The target is a glyoxalase from Pseudonocardia. Its binding site spans strands, loops and a helical patch, with exposed hydrophobic side chains bordered by charged ones.

Target sequence: MSGIRRVAGAILAVADQDRMLDFFGRLGFETVTDAEMWPGARWVEVRPPGAETSVVLSAAKDFGRDPDQGYPMTFATDDVAAFAAEARAAGVEVSEPTTEGWGTFVNVTDPEGRQLLVAERT

Starting minibinder, 63 residues: SKERAEKRERGQDAKNGFKLQFGDYINKLKKKYPDPDSPQVKDAQKEYKERFKMFKKNVKKFQ

Here is the predicted structure of the unmutated complex.
């Protein structure tokens, strides 16, 4: 019997792929695919270095969608305070760290106004 | 090589992701135009068939 072996990618519908590419680049993601689908339409994937799963930055207009209003996934880092400092130095809006019983995290605001959660690994 | 295998996997993932989004778009059209012969649905199916063919070529070239 063959089971699911990996999450191949997570699709995020965005309004402006170039702004979102720049944003994820500031967070240290690399672009692993940027290919024309048809004239004026691009398939864009970004990924943290060495990660198995891509975030697909899908232009919402290309598939008759509206941009997503939030992130359907969370992100993790080894040191959330260091991450936040580096992201702020790169011009990214990041909340102060919050510690709850389940962990320590920050909220990052993307250029389209969505917030994404980056939690510290334990 | 691992690099060549990774490139093929990324290409397949991209093609599968395109098909997923194409399918979701077509399903929305079918809900709006439930007649299976509606020109809106038929035209969209033809358009995405041709666009997927183009995308397959461009993904292979990029990778």
């Amino acid at each position: 019997m063959s089971g699911i072996r990996r999450v191949a990618g997570a699709i995020l519908a965005v309004a402006d792929q170039d702004r979102m590419l720049d944003f994820f680049g500031r967070l240290g993601f690399e672009t692993v695919t940027d290919a024309e689908m048809w004239p004026g339409a691009r398939w864009v994937e970004v990924r943290p270095p060495g990660a198995e799963t891509s975030v697909v930055l899908s232009a919402a207009k290309d598939f008759g969608r509206d941009p997503d209003q939030g992130y359907p996934m969370t992100f993790a880092t080894d040191d959330v305070a260091a991450f936040a400092a580096e992201a702020r130095a790169a011009g990214v809006e990041v909340s102060e760290p919050t510690t709850e019983g389940w962990g320590t995290f920050v909220n990052v605001t993307d250029p389209e106004g969505r917030q994404l959660l980056v939690a510290e690994r334990t | 090589s691992k690099e060549r295998a990774e490139k093929r996997e990324r290409g397949q993932d991209a093609k599968n992701g395109f098909k997923l989004q194409f399918g979701d778009y077509i399903n929305k059209l079918k809900k709006k135009y439930p007649d299976p012969d509606s020109p809106q649905v038929k035209d969209a199916q033809k358009e995405y068939k041709e666009r997927f063919k183009m995308f397959k070529k461009n993904v292979k070239k990029f990778q």

Two binder helices face the site, which includes target residues M37, W38, W43 and F63 and, in a loop, R6. All structures and binding outcomes here come from computation, and none has been measured. Each candidate is built on and compared with the baseline, the best design so far.

## Candidate 1: F18I and M54R

Q: Do F18I and M54R make this design a weaker binder?

A: No, predicted binding is about the same. On helix 1, I18 keeps target M37 and F63 but trades W38 for W43, which binder F55 stops touching. On helix 2, R54 keeps target W38 but loses P39. Neither substitution is kept.

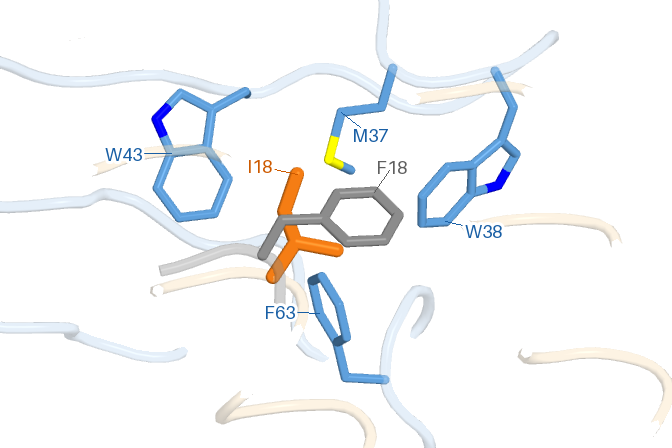
F18I beside target M37, W38, W43 and F63, with the old side chain gray, the new one orange and target residues blue. The close-ups each come from a single predicted structure, whose polar contacts are dashed; the discussion ignores those that don't recur across predictions.

## Candidate 2: D13Y

Q: What is the expected binding outcome of D13Y?

A: Probably diminished binding. On helix 1, D13 forms a salt bridge with target R6. Tyrosine instead lies against target A8, E45 and V56, and binder E9 stops packing against R6. The new packing apparently cannot replace the charge pair, so D13 stays.

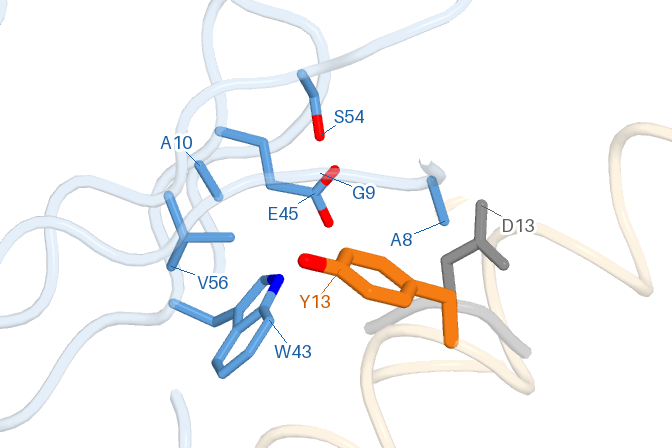
D13Y near target A8, E45 and V56.

## Candidate 3: A14G and Y48I

Q: Do A14G and Y48I weaken the interaction with the target?

A: Yes, the predicted interaction is far weaker, with no reliable bound arrangement. In the baseline, A14 on helix 1 touches target W43, while Y48 on helix 2 has no consistent partner. Glycine removes a methyl group and may loosen the helix, but either substitution could be responsible. Both are dropped.

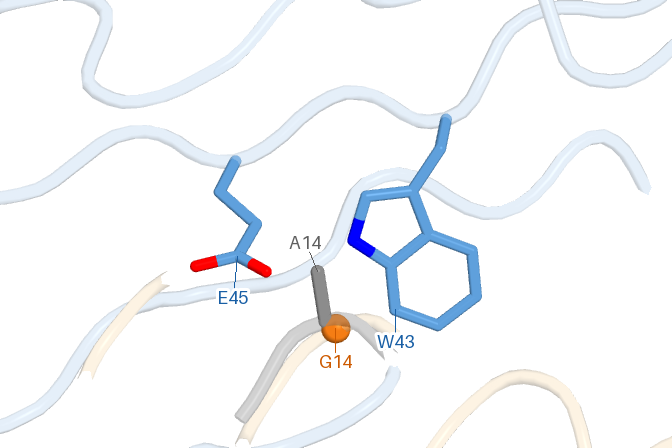
A14G near target W43 and E45.

## Candidate 4: A14Y and Q21A

Q: Is the A14Y, Q21A variant a downgrade from the baseline?

A: Yes, a large predicted downgrade, and the binder cannot be placed with confidence. On helix 1, Q21 packs against target I11 and F63 and hydrogen-bonds to S58, a bond alanine's side chain cannot make. Tyrosine at 14 might also crowd target W43. The effects cannot be separated, and neither change is kept.

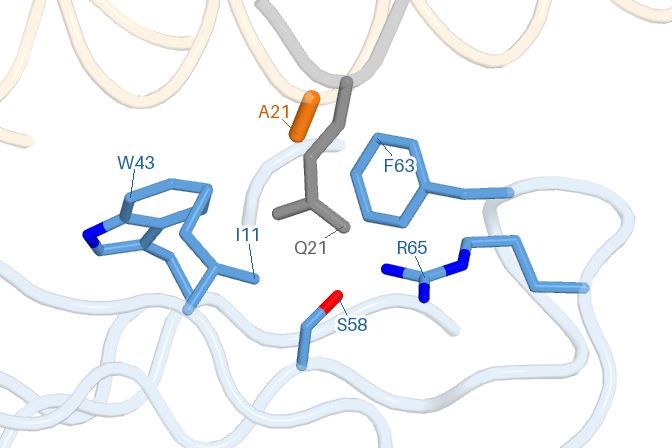
Q21A among target I11, S58 and F63.

## Candidate 5: K28W and Y48W

Q: Do K28W and Y48W make this design a weaker binder?

A: Yes, it is predicted to be weaker. K28 on helix 1 only grazes target F63, G64 and R65, and binder Y48 has no settled contact. The variant's bound position is uncertain, so contacts cannot explain the loss. The baseline stands.

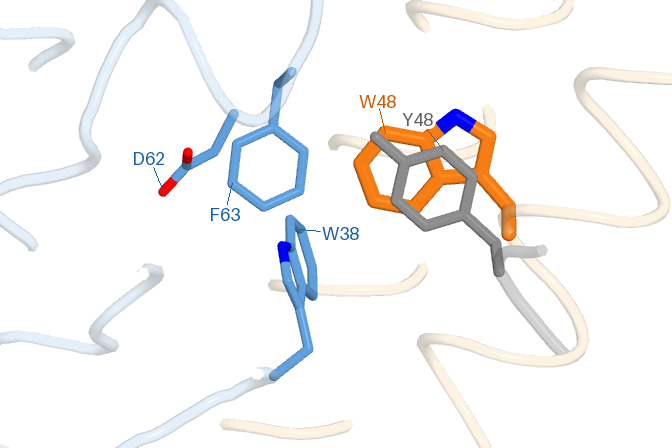
Y48W near target W38, D62 and F63.

## Candidate 6: E9W

Q: What is the expected binding outcome of E9W?

A: Probably diminished binding. On helix 1, E9 packs and pairs with target R6, whereas tryptophan finds no stable partner. Binder D13 also loses its bridge to R6, although binder E6 gains one to target R47. Letting go of R6 may be the cost, and E9 stays.

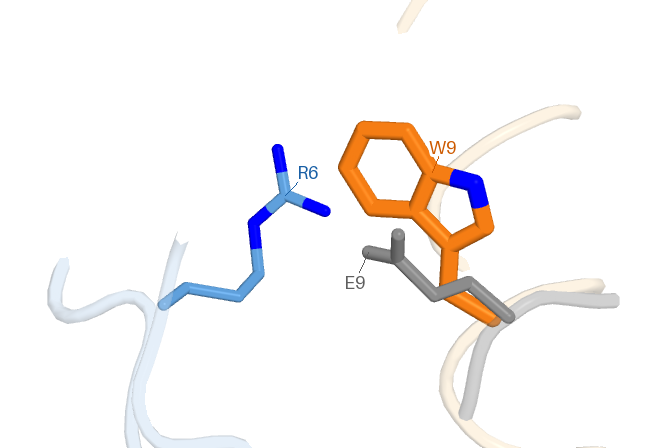
E9W beside target R6.

## Candidate 7: R51M and M54L

Q: Do R51M and M54L weaken the interaction?

A: No, the modelled interaction is essentially unaffected. On helix 2, M51 rests against target W38 as arginine does. L54 only brushes target M37 and W38, where methionine packs against W38 and P39. Binder D13 gains a salt bridge to target R47. With no net gain, the baseline stands.

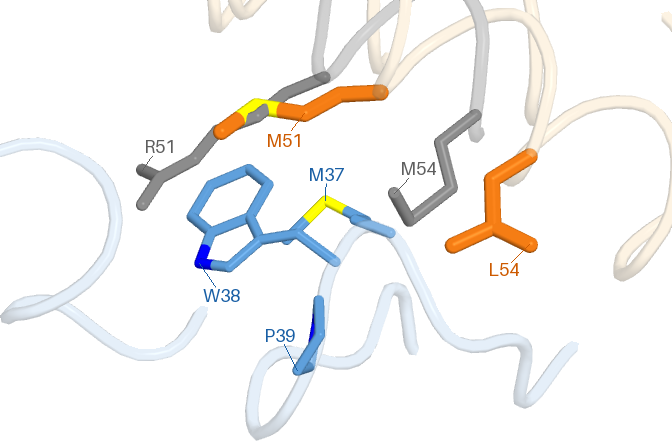
R51M and M54L beside target M37, W38 and P39.

## Candidate 8: A14M and F62G

Q: Should the A14M, F62G variant be considered a downgrade?

A: No, it is a predicted upgrade. M14 keeps target W43 and also reaches T33, while G62 on helix 2 gives up phenylalanine's contacts with target T33, D34 and A35. Binder F55 gains a backbone-to-backbone hydrogen bond with target M37. Flexible methionine may fill space that alanine leaves empty, though neither substitution can be credited alone. Both enter the baseline.

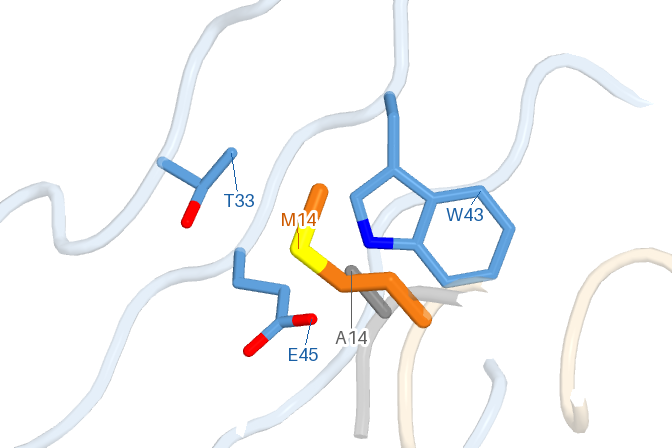
A14M near target T33, W43 and E45.

## Candidate 9: R10L

Q: Does R10L make this design a weaker binder?

A: Yes, computed binding is weaker. Both side chains lie against target V32 from helix 1, so the contacts do not explain the difference. R10 stays.

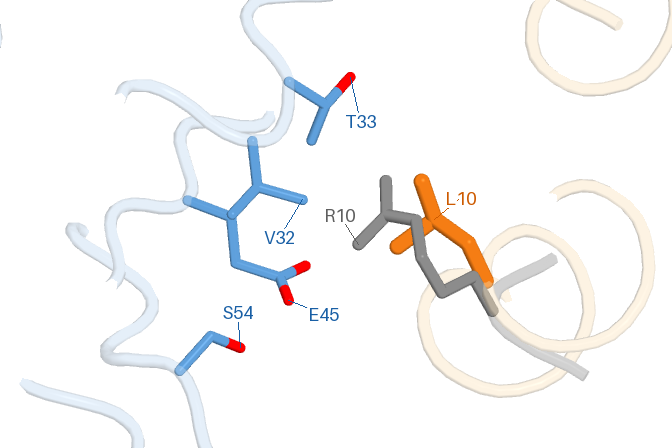
R10L near target V32, T33, E45 and S54.

## Candidate 10: R51W

Q: What is the expected binding outcome of R51W?

A: Probably diminished binding. Tryptophan meets target W38, just as arginine and methionine do. A flexible chain may fit that ring better than a rigid indole, but the contacts show no clear cause. R51 stays.

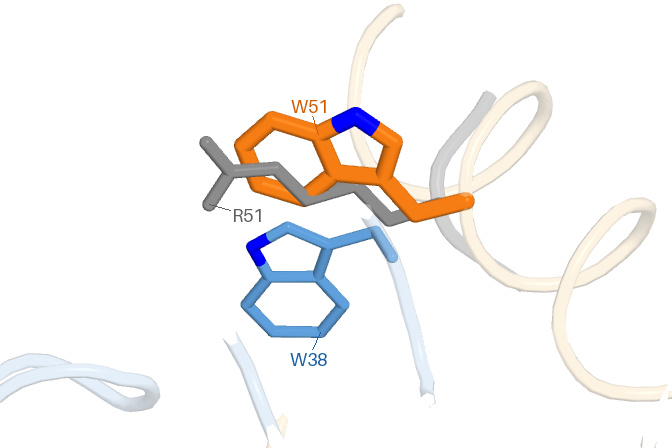
R51W beside target W38.

## Candidate 11: F22A

Q: Does F22A weaken the interaction?

A: No, the predicted interaction tightens. On helix 1, F22 touches target W38 and F63, and alanine keeps only F63. However, binder Y48 now packs against both rings and hydrogen-bonds to the backbone of target D62. Removing the phenyl ring seems to make room for a tyrosine that supplies both packing and a polar bond. F22A joins the baseline.

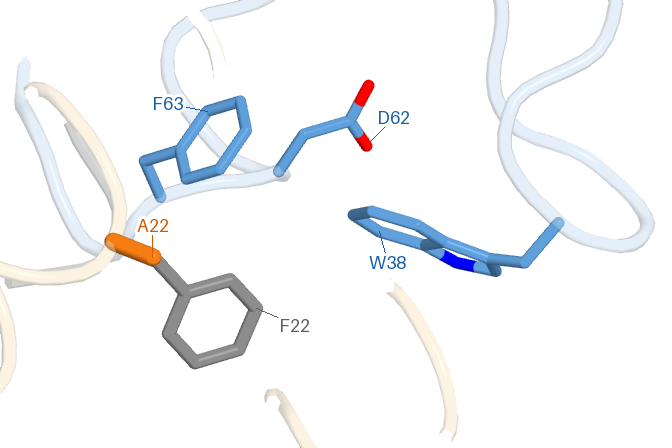
F22A near target W38, D62 and F63.

## Candidate 12: E9R and E47K

Q: Is the E9R, E47K variant a downgrade from the baseline?

A: No, it is predicted to be a lateral move. R9 still packs against target R6, but like charges replace the salt bridge. Position 47 on helix 2 has no lasting contact either way. A new bridge from binder E6 to target R47 may offset the repulsion. Neither substitution is kept.

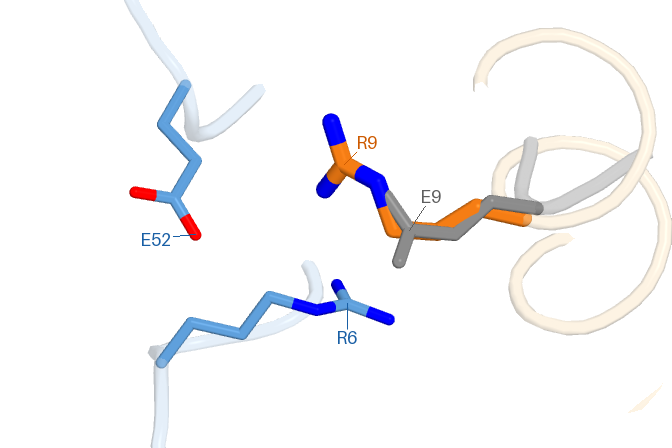
E9R near target R6 and E52.

## Candidate 13: E9R and F18M

Q: Do E9R and F18M make this design a weaker binder?

A: Yes, it is predicted to be much weaker. R9 loses the salt bridge and sits near positive target R6 and R47. M18 keeps phenylalanine's partners and adds target W43. Binder M54 gains target P39, but M14 loses target T33 and F55 loses target W43. Since E9R is tolerated alongside E47K, F18M or this particular pairing may be disturbing the packing. Both are dropped.

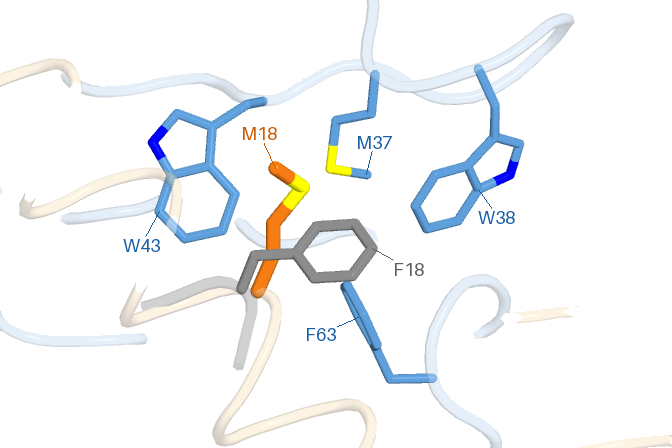
F18M among target M37, W38, W43 and F63.

## Candidate 14: F18W

Q: What is the expected binding outcome of F18W?

A: Probably diminished binding. Tryptophan keeps target M37, W38 and F63 and adds W43. The larger ring may fit less comfortably in this cluster, so touching more residues need not help. F18 stays.

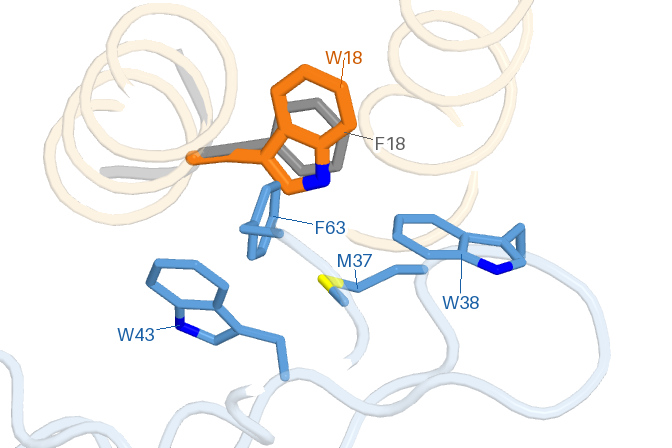
F18W among target M37, W38, W43 and F63.

## Candidate 15: F55W

Q: Does F55W weaken the interaction?

A: Yes, it greatly weakens the modelled interaction. On helix 2, W55 still packs against target M37 and W43 but loses the backbone bond to M37. Binder N58 moves its hydrogen bond from the backbone of target E36 to that of M37, and binder Y48 loses target W38. Binder M14 and F18 gain target E45 and W43, respectively. The extra bulk may displace helix 2, and F55 stays.

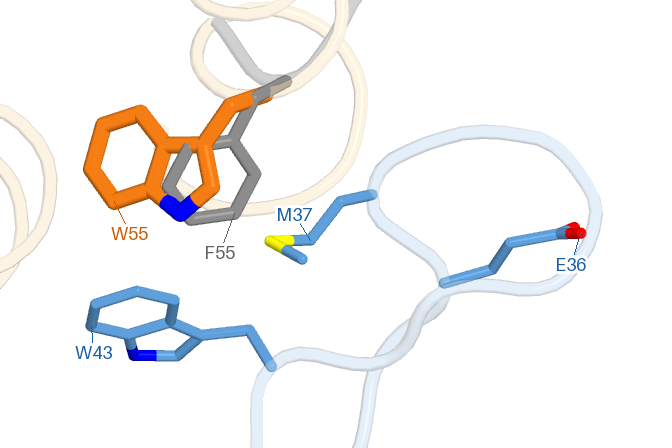
F55W near target E36, M37 and W43.

## Candidate 16: F55I

Q: Should the F55I variant be considered a downgrade?

A: Yes, a predicted downgrade. Isoleucine trades target W43 for W38 and loses the backbone bond to M37. Binder M14 and N58 gain contacts with target M37, but M14 loses target T33, and target R6 loses its packing with E9 and its bridge with D13. The shorter, branched side chain may seat the binder differently. F55 stays.

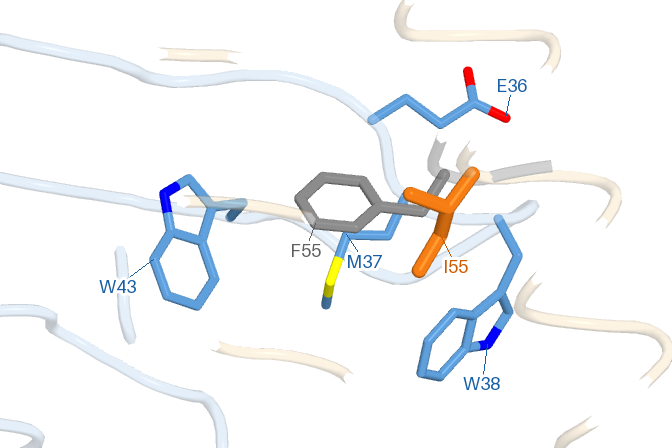
F55I near target E36, M37, W38 and W43.

## The final design

The best design is candidate 11, carrying A14M, F22A and F62G. It is predicted to bind far better than the start.

Final sequence: SKERAEKRERGQDMKNGFKLQAGDYINKLKKKYPDPDSPQVKDAQKEYKERFKMFKKNVKKGQ

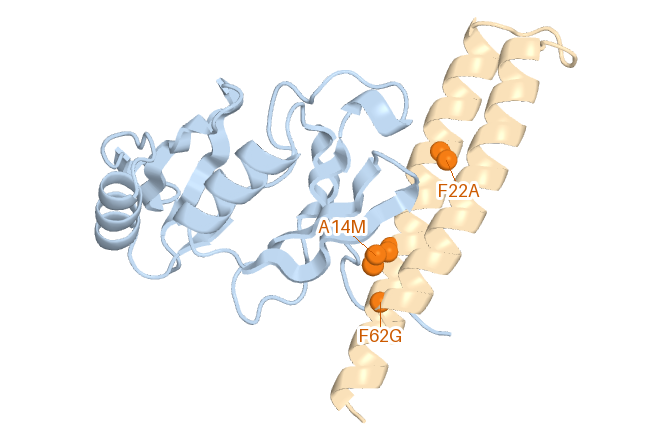
The final complex, with the target pale blue, the binder pale orange and side chains that differ from the start as orange spheres.

The predictions favor closely fitted hydrophobic side chains against target M37, W38, W43 and F63. On the binder, that means phenylalanine at 18 and 55, methionine at 14 (tested together with G62), and a small residue at 22 that appears to let Y48 reach the target.

Around this core, they favor keeping binder D13 paired with target R6, and arginines at 10 and 51 against target V32 and W38. The charge at 9 and the side chain at 54 appear more negotiable. The favored design also has hydrogen bonds from Q21 to target S58, and from Y48, F55 and N58 to the target backbone.

The predictions argue against tryptophan at binder positions 9, 18, 51 and 55, tyrosine at 13, leucine at 10 and isoleucine at 55. On this aromatic surface, fit appears to matter more than bulk.